The surface this binder covers is built from helices and neighbouring strands, with aromatic side chains set among charged ones. It belongs to the target, a bacterial NIPSNAP domain-containing protein, and the binder is a nanobody. Every structure and binding outcome here comes from computation, and none is measured.

Target sequence: MVVERLVFQVKYGKDLVSVAKKGEKIFTKHGYRPGRVLTDLTGDMFTVVWENEWENLAEFEKMRQRMFDIPEFHSWFAEMEAVTEHGHRELWNVE

Starting nanobody: QVQLVESGGGSVQAGGSLRLSCVASGDTFLIFTLGWFRQAPGKEREGVAALNIFSGKTYYADSVKGRFTVSLDNAKNTVYLQMNSLKPEDTALYYCAASLRFFSKPLRPSSYDYWGQGTQVTVSA

Structure prediction before any mutation:
Amino acid sequence: MVVERLVFQVKYGKDLVSVAKKGEKIFTKHGYRPGRVLTDLTGDMFTVVWENEWENLAEFEKMRQRMFDIPEFHSWFAEMEAVTEHGHRELWNVE
Amino acid sequence: QVQLVESGGGSVQAGGSLRLSCVASGDTFLIFTLGWFRQAPGKEREGVAALNIFSGKTYYADSVKGRFTVSLDNAKNTVYLQMNSLKPEDTALYYCAASLRFFSKPLRPSSYDYWGQGTQVTVSA
């Protein structure tokens, strides 16, 4: 089991949470498990964390390749770019 | 970890063409953006072209727009830089770079996490 943690700093005045939840609908439409969207309670303001679970690293890699071929992800990606100041991905093993 | 190896550099006359290749290996599934940079003697490293691997969106420096094309062969983990209508001012050491960060400025060197060793391009008048 692999946990993917996407950490975003939101552009001033933008609503990244809504766009991330739109992305979750695209993922579930294509047969992937929904993740969860978290916002800062403490720590750096305007932080959104989007956590997803994958059976293993190979399944995560397959999803990444598939995203190239799904037009809905391309348009959604443009929406994410419009609301994101910067971000990064973390991958964690579940022990 | 990501490793990047450039190839395809060389010497060409002004007006000629070259195609650079960069093969990525290691944890390539982590890559968000692939970029091409260049550094001429006595100058700072500058962004030339970049490609987002999710959307296919491309970015170009004004000085190369319309002459250079960045592309990706995802099956081969290879990014290309097609350079047409080359000018003497395009002479530089060209670097491939990979960013794992989301939506950082794609033509800024500071946005990139991994770098190749570079391949020399020389354009004679």

Residues are numbered sequentially along each chain, not by an antibody scheme. Edits always refer to the binder, and each design is built on and compared with the running best, initially the starting nanobody.

Design 1 makes N52->Q in CDR2, where the asparagine only grazes target F77. Would this variant be predicted to bind less well than the running best?

Prediction: No, about as well. The longer glutamine packs against target F77, but the contact brings no evident benefit, and the edit is not kept.

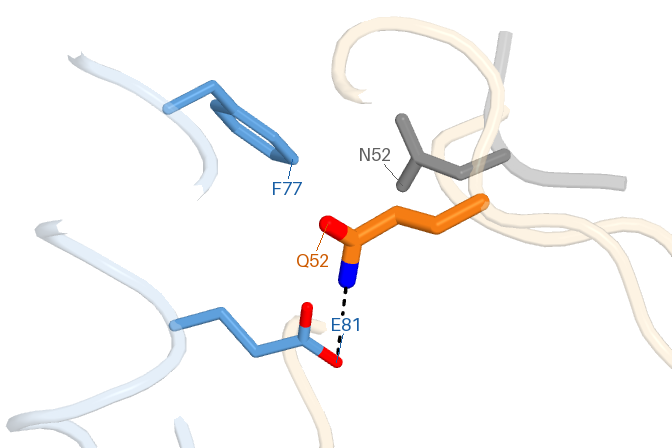
N52->Q beside target F77 and E81, with the old side chain gray, the new one orange and target residues blue. The close-ups each come from a single predicted structure, whose polar contacts are dashed; only those that persist from model to model count as bonds in the text.

Design 2 makes Y59->W + R101->A. In CDR2, Y59 hydrogen-bonds to target E81, while R101 in CDR3 brushes target G87. Which way, if any, does predicted binding move?

Prediction: Downward, so neither edit is kept. Tryptophan rests against target E81 without the hydrogen bond, and alanine still brushes target G87. Losing the tyrosine hydroxyl or the arginine's charge could matter, but the pair cannot be separated.

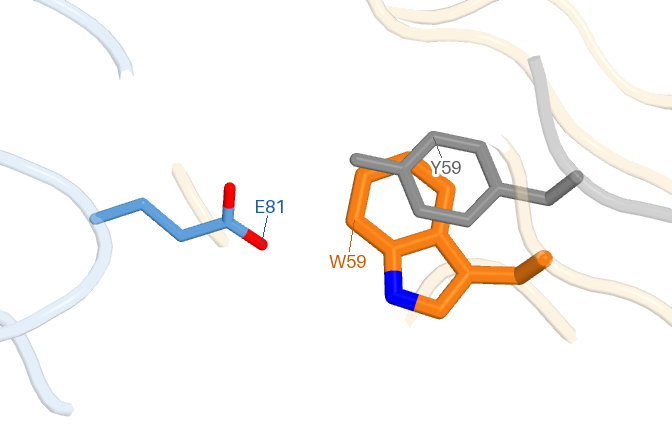
Y59->W with target E81.

Design 3 makes K57->R + F102->Q. K57 in CDR2 forms a salt bridge with target E81. F102 in CDR3 lies against target L6, F8, G87, H88 and R89, and its backbone hydrogen-bonds to that of G87. Would these edits make modelled binding worse or better?

Prediction: Far worse, and both are discarded. No reliable bound arrangement emerges, so there are no new contacts to read. A plausible cause is that polar glutamine suits this partly hydrophobic strand surface poorly, though it is not tested alone.

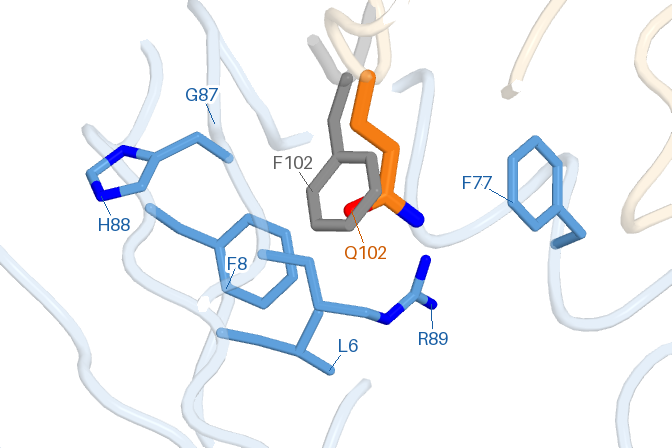
F102->Q with target L6, F8, F77, G87, H88 and R89.

Design 4 makes F54->G + G56->L, both in CDR2. F54 packs against target R64, M67 and F77, while G56 has no lasting contact. Would this variant be expected to bind less well than the running best?

Prediction: No, it binds better and becomes the running best. G54 only skims target H74 and F77, but L56 settles against target F68 and H74, and binder S55 now meets target A78. Moving the hydrophobic bulk along the loop probably fits it better to the helical surface.

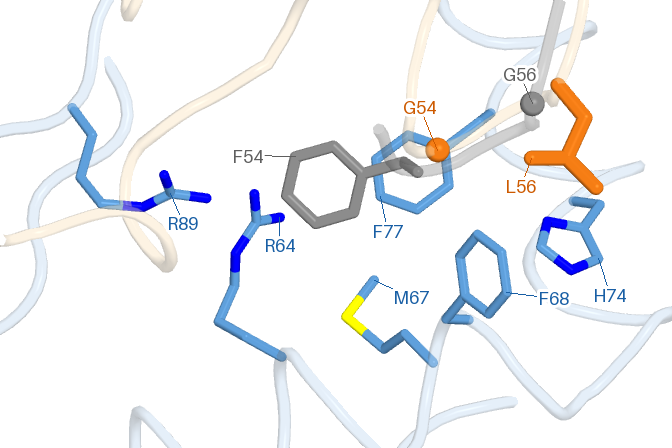
F54->G + G56->L with target R64, M67, F68, H74, F77 and R89.

Design 5 makes N52->S, at a position that now has no consistent target contact. In which direction, if any, does predicted binding change?

Prediction: Upward, and S52 is carried forward. Both S52 and binder S55 now hydrogen-bond to target E81, and binder F32 reaches target R89. Some contacts fade, including the backbone hydrogen bond from binder I31 to target R64. The serine hydroxyls seem well placed for the glutamate's carboxylate, which may outweigh those losses.

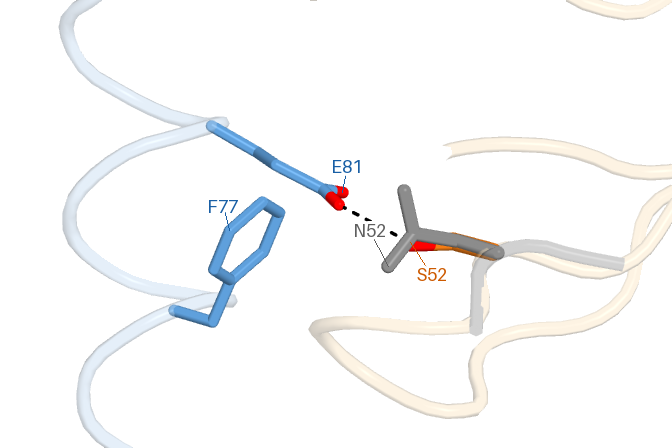
N52->S with target F77 and E81.

Design 6 makes I31->D in CDR1, where the isoleucine lightly touches target R64. Would that make this a worse or a better binder in the model?

Prediction: Far worse, so I31 stays. Aspartate does form a salt bridge with target R64, but the binder's framework residues L72 and N74 lose their packing on target F68. The new charge may be costly to shield from water or may tug the binder out of position. A salt bridge alone is no guarantee of improvement.

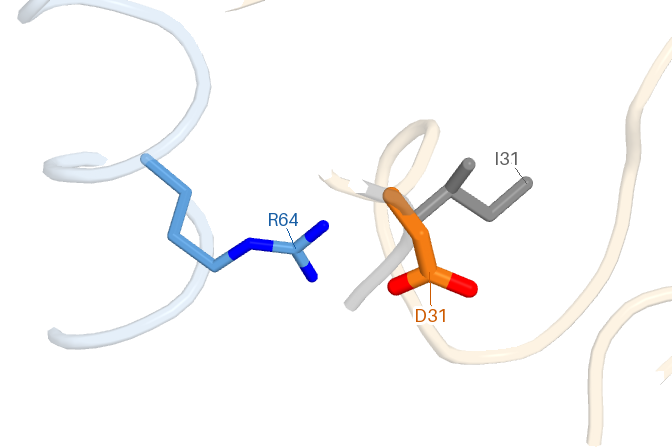
I31->D with target R64.

Design 7 makes S52->R + S104->G. S52 hydrogen-bonds to target E81, and S104 in CDR3 grazes target E85. Would this variant be predicted to bind less well than the running best?

Prediction: Yes, much less well, and it is set aside. Arginine pairs with target E81, while G104 makes no lasting contact. Binder F32 leaves target F77 and R89, and binder G54 loses a backbone hydrogen bond to target H74. The long, charged arginine may displace its neighbours, or glycine may loosen CDR3.

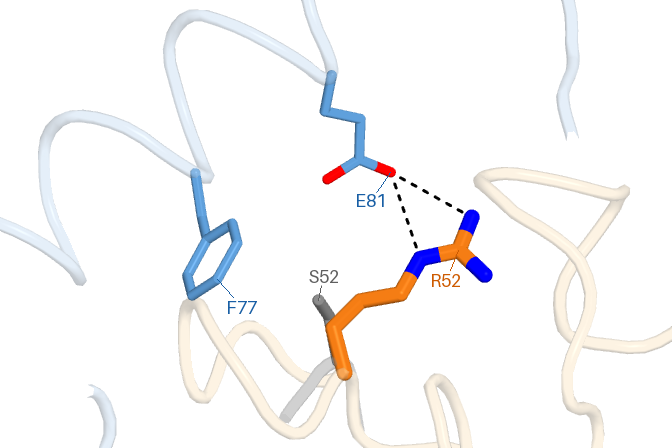
S52->R with target F77 and E81.

Design 8 makes K57->H + R101->Y. K57 now only brushes target A78 and E81, and R101 does the same at target G87 and H88. Does predicted binding rise, fall or hold?

Prediction: It falls, and the running best stands. H57 packs on target A78 and Y101 on target H88, but binder F102 loses its packing against target F8 and G87. The new rings may gain contacts at the expense of F102. Both edits also give up positive charge near an acidic patch of the target.

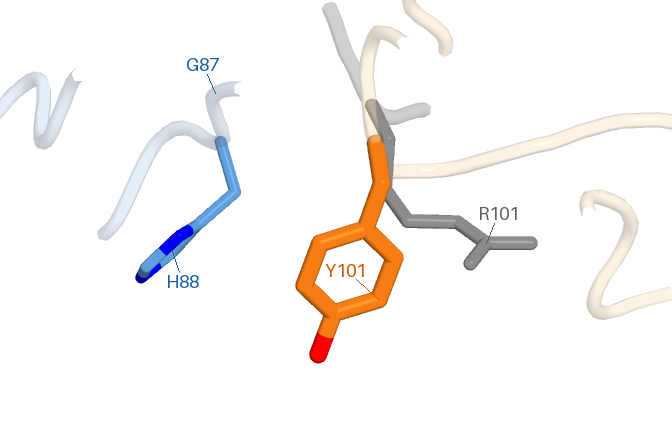
R101->Y with target G87 and H88.

Design 9 makes F29->Y + I31->V + F32->T + S52->Y. In CDR1, F29 lies against target L57, F60, E61 and R64, with a backbone hydrogen bond to R64. I31 grazes target R64, F32 packs on target F77 and R89, and S52 hydrogen-bonds to target E81. Would the set make modelled binding worse or better?

Prediction: Neither, and it is not adopted. Y29 preserves most of the old ring's contacts, V31 and T32 touch the target only lightly, and Y52 packs on target E81. The hydrogen bonds from binder positions 52 and 55 to E81 vanish, but binder K57 regains its salt bridge there, so losses and gains may cancel.

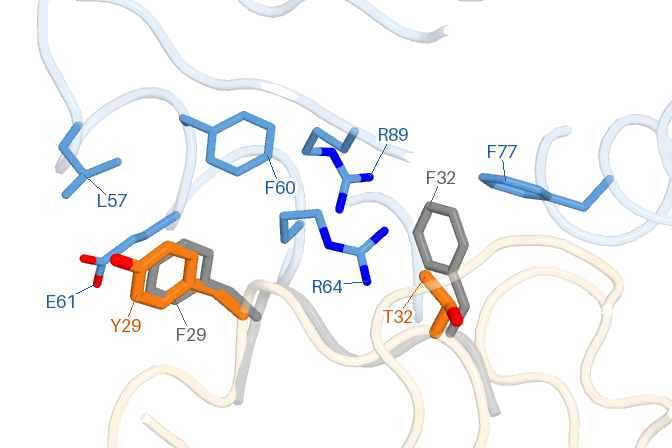
F29->Y + F32->T with target L57, F60, E61, R64, F77 and R89.

Design 10 makes S55->G. This CDR2 serine sits against target F77 and A78 and hydrogen-bonds to target E81. Would the variant be expected to bind less well than the running best?

Prediction: Yes, less well, so S55 remains. Glycine holds no stable contact, and the hydrogen bonds from binder S52 to target E81 and from binder G54 to target H74 disappear too. A restored salt bridge from binder K57 to E81 does not compensate. The serine probably helps seat the whole loop.

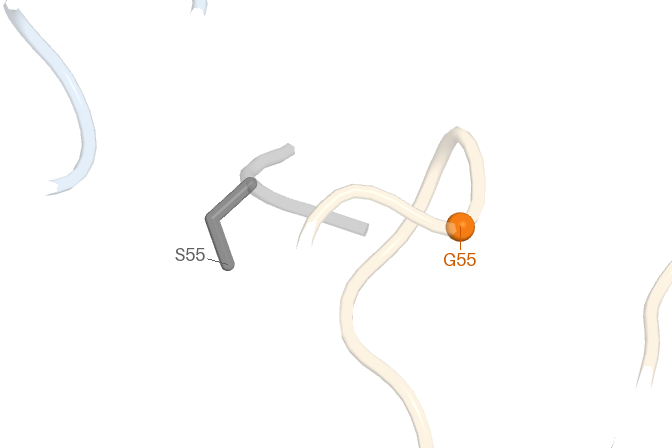
S55->G, with the old binder laid onto the new pose and no target residue near enough to be drawn.

Design 11 makes L56->G, where the leucine packs against target F68 and H74. Which way, if any, does predicted binding move?

Prediction: Sharply downward, and L56 is retained. Glycine hardly reaches target H74, and binder L72 and N74 also come away from target F68. This single edit shows that the leucine matters in the model, probably by completing a hydrophobic cluster around F68.

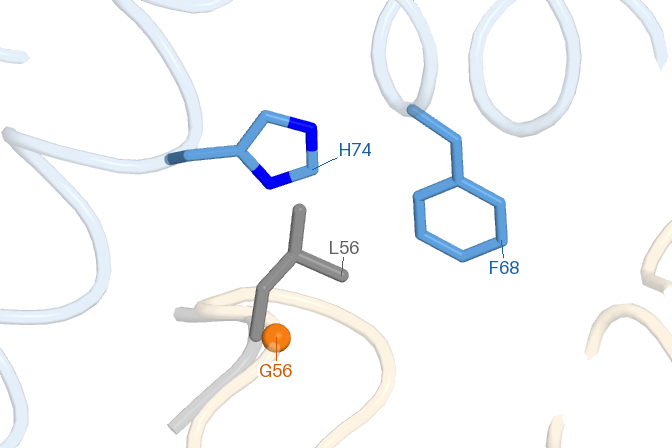
L56->G with target F68 and H74.

Design 12 makes F29->L + F32->I + G54->V + K57->S. F29 covers target L57, F60, E61 and R64, and F32 covers target F77 and R89. The G54 backbone hydrogen-bonds to target H74, and K57 skims target A78 and E81. Would these edits make modelled binding worse or better?

Prediction: Far worse, and none is kept. The binder shifts on the target. L29 meets target L57, E61 and L91 but loses F60 and R64, I32 only grazes target R89, and S57 has no lasting contact. V54 packs on target F77 without the bond to H74. Disturbing CDR1 and CDR2 together may unseat the binder, but no single edit can be blamed.

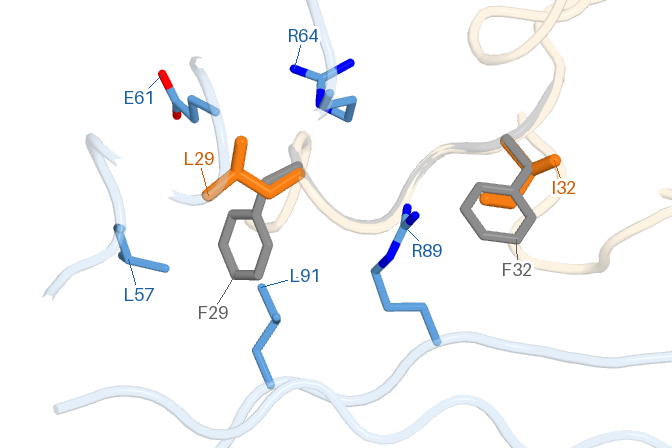
F29->L + F32->I with target L57, E61, R64, R89 and L91, the old binder laid onto the new pose.

Design 13 makes F103->H + R108->P in CDR3. Neither residue has a consistent target contact in the running best. Would this variant be predicted to bind less well?

Prediction: No, it binds better, and both edits go forward. H103 lightly touches target E85 and H86, and P108 makes no stable contact. The larger change is nearby: binder S104 now hydrogen-bonds to target E85, including backbone to backbone, and binder F102 trades target F8 for H86. Either edit may reshape CDR3 so that it lies better along the strand.

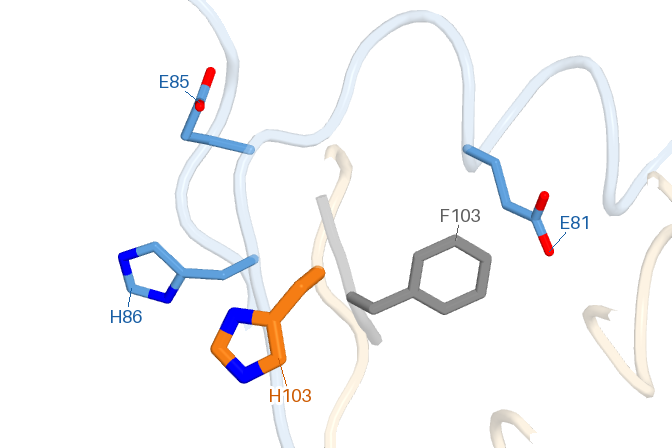
F103->H with target E81, E85 and H86.

Design 14 makes K57->R + S99->A + F102->L + S110->E. F102 now packs on target E81, T84, E85 and H86 and pairs its backbone with target G87. K57 and the CDR3 residues S99 and S110 have no lasting contacts. In which direction, if any, does predicted binding change?

Prediction: Upward, making this the running best. L102 fits against target T84 and G87 and keeps the backbone bond. R57 just brushes target E81, while A99 and E110 make no stable contact. A compact hydrophobic side chain may suit position 102, but the contacts do not reveal which edit helps. Arginine at 57 is tolerated here, which strengthens the suspicion against glutamine in design 3.

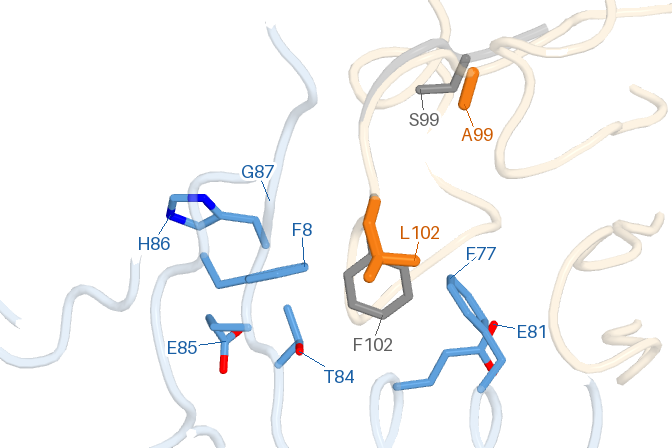
F102->L + S99->A with target F8, F77, E81, T84, E85, H86 and G87.

Design 15 makes Y59->L, where the tyrosine now only grazes target E81. Would that make this a worse or a better binder in the model?

Prediction: Neither, so Y59 stays. Leucine has no consistent contact, and binder R57 comes to rest on target A78. With its early hydrogen bond already gone, the tyrosine seems to contribute little.

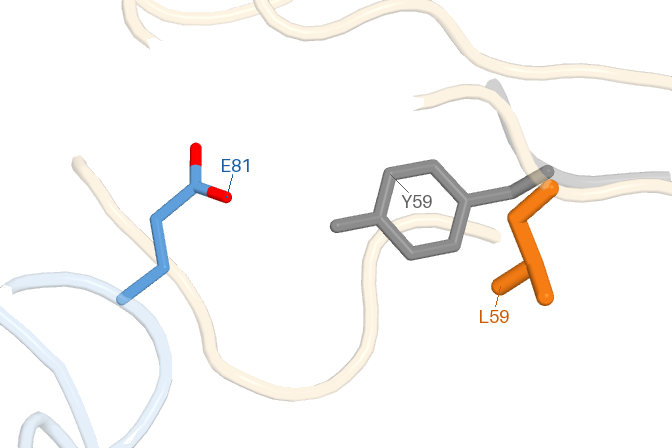
Y59->L with target E81.

Design 16 makes F32->L + I53->V. F32 packs against target F77 and R89, and I53 in CDR2 against target F68. Would this variant be expected to bind less well than the running best?

Prediction: No, about as well, and it is not adopted. L32 only skims target R64, F77 and R89, V53 still packs on target F68, and binder F29 loses its backbone bond to target R64. As in design 9, the ring at position 32 appears dispensable.

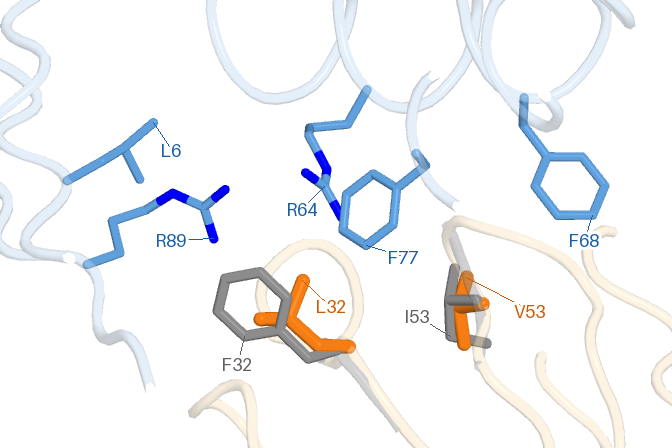
F32->L + I53->V with target L6, R64, F68, F77 and R89.

Design 17 makes S55->A + L102->Y. S55 lies on target F77 and A78 and hydrogen-bonds to target E81. L102 packs on target T84 and G87, with a backbone bond to G87. Does predicted binding rise, fall or hold?

Prediction: It falls, and both edits are dropped. A55 keeps the packing and bonds to target E81 through its backbone. Y102 keeps the bond to target G87, packs on target E81, T84 and H86, and hydrogen-bonds to the E81 backbone, while binder F32 leaves target F77. These plentiful contacts do not readily explain the decline, though the lost serine hydroxyl or the bulkier tyrosine may be responsible.

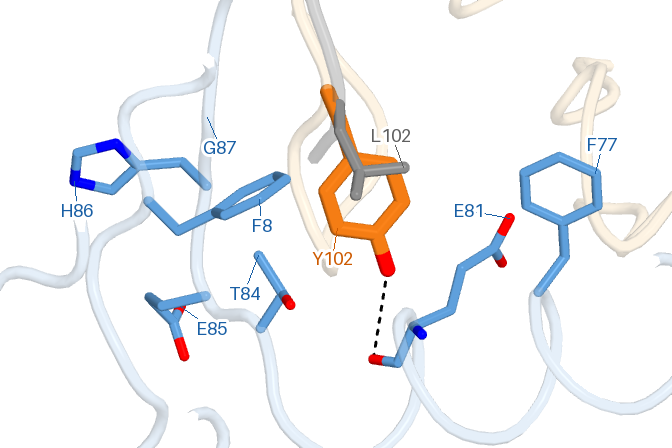
L102->Y with target F8, F77, E81, T84, E85, H86 and G87.

The best overall is design 14, which has a confidently modelled interface and is predicted to bind far better than the starting nanobody. It carries N52->S + F54->G + G56->L + K57->R + S99->A + F102->L + F103->H + R108->P + S110->E.

Final sequence: QVQLVESGGGSVQAGGSLRLSCVASGDTFLIFTLGWFRQAPGKEREGVAALSIGSLRTYYADSVKGRFTVSLDNAKNTVYLQMNSLKPEDTALYYCAAALRLHSKPLPPESYDYWGQGTQVTVSA

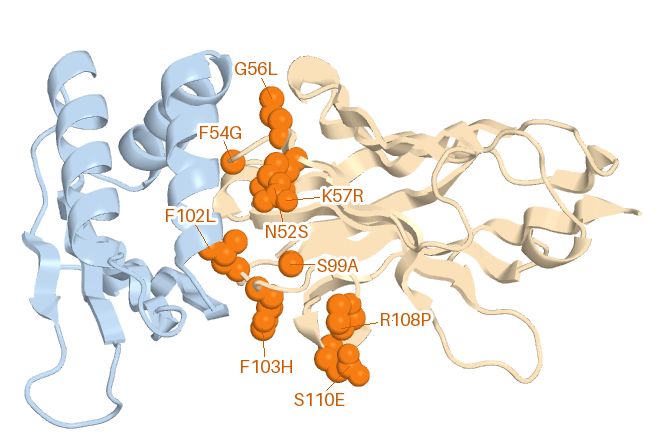
The whole final complex, with the target pale blue, the binder pale orange and the side chains that differ from the start as orange spheres.

On the target's helices, the predictions favor hydrophobic packing around F68, supplied by binder L56 together with I53 and the framework's L72 and N74. They favor serines at binder positions 52 and 55 to hydrogen-bond with target E81, although other arrangements there can break even. Binder G54 offers its backbone to target H74, and an aromatic ring at binder position 29 covers target L57, F60 and E61. Along the target's strand, they favor a hydrophobic residue such as leucine at binder position 102, with backbone pairing from there to target G87 and from binder S104 to target E85. Binder positions 32 and 59 look more forgiving.

The predictions argue against glycine at binder position 55 or 56 and aspartate at 31. Less certainly, since these come with other edits, they disfavor arginine at 52 and glutamine or tyrosine at 102. Above all, they discourage adding a salt bridge or an extra contact at the cost of the packing and hydrogen bonds around it.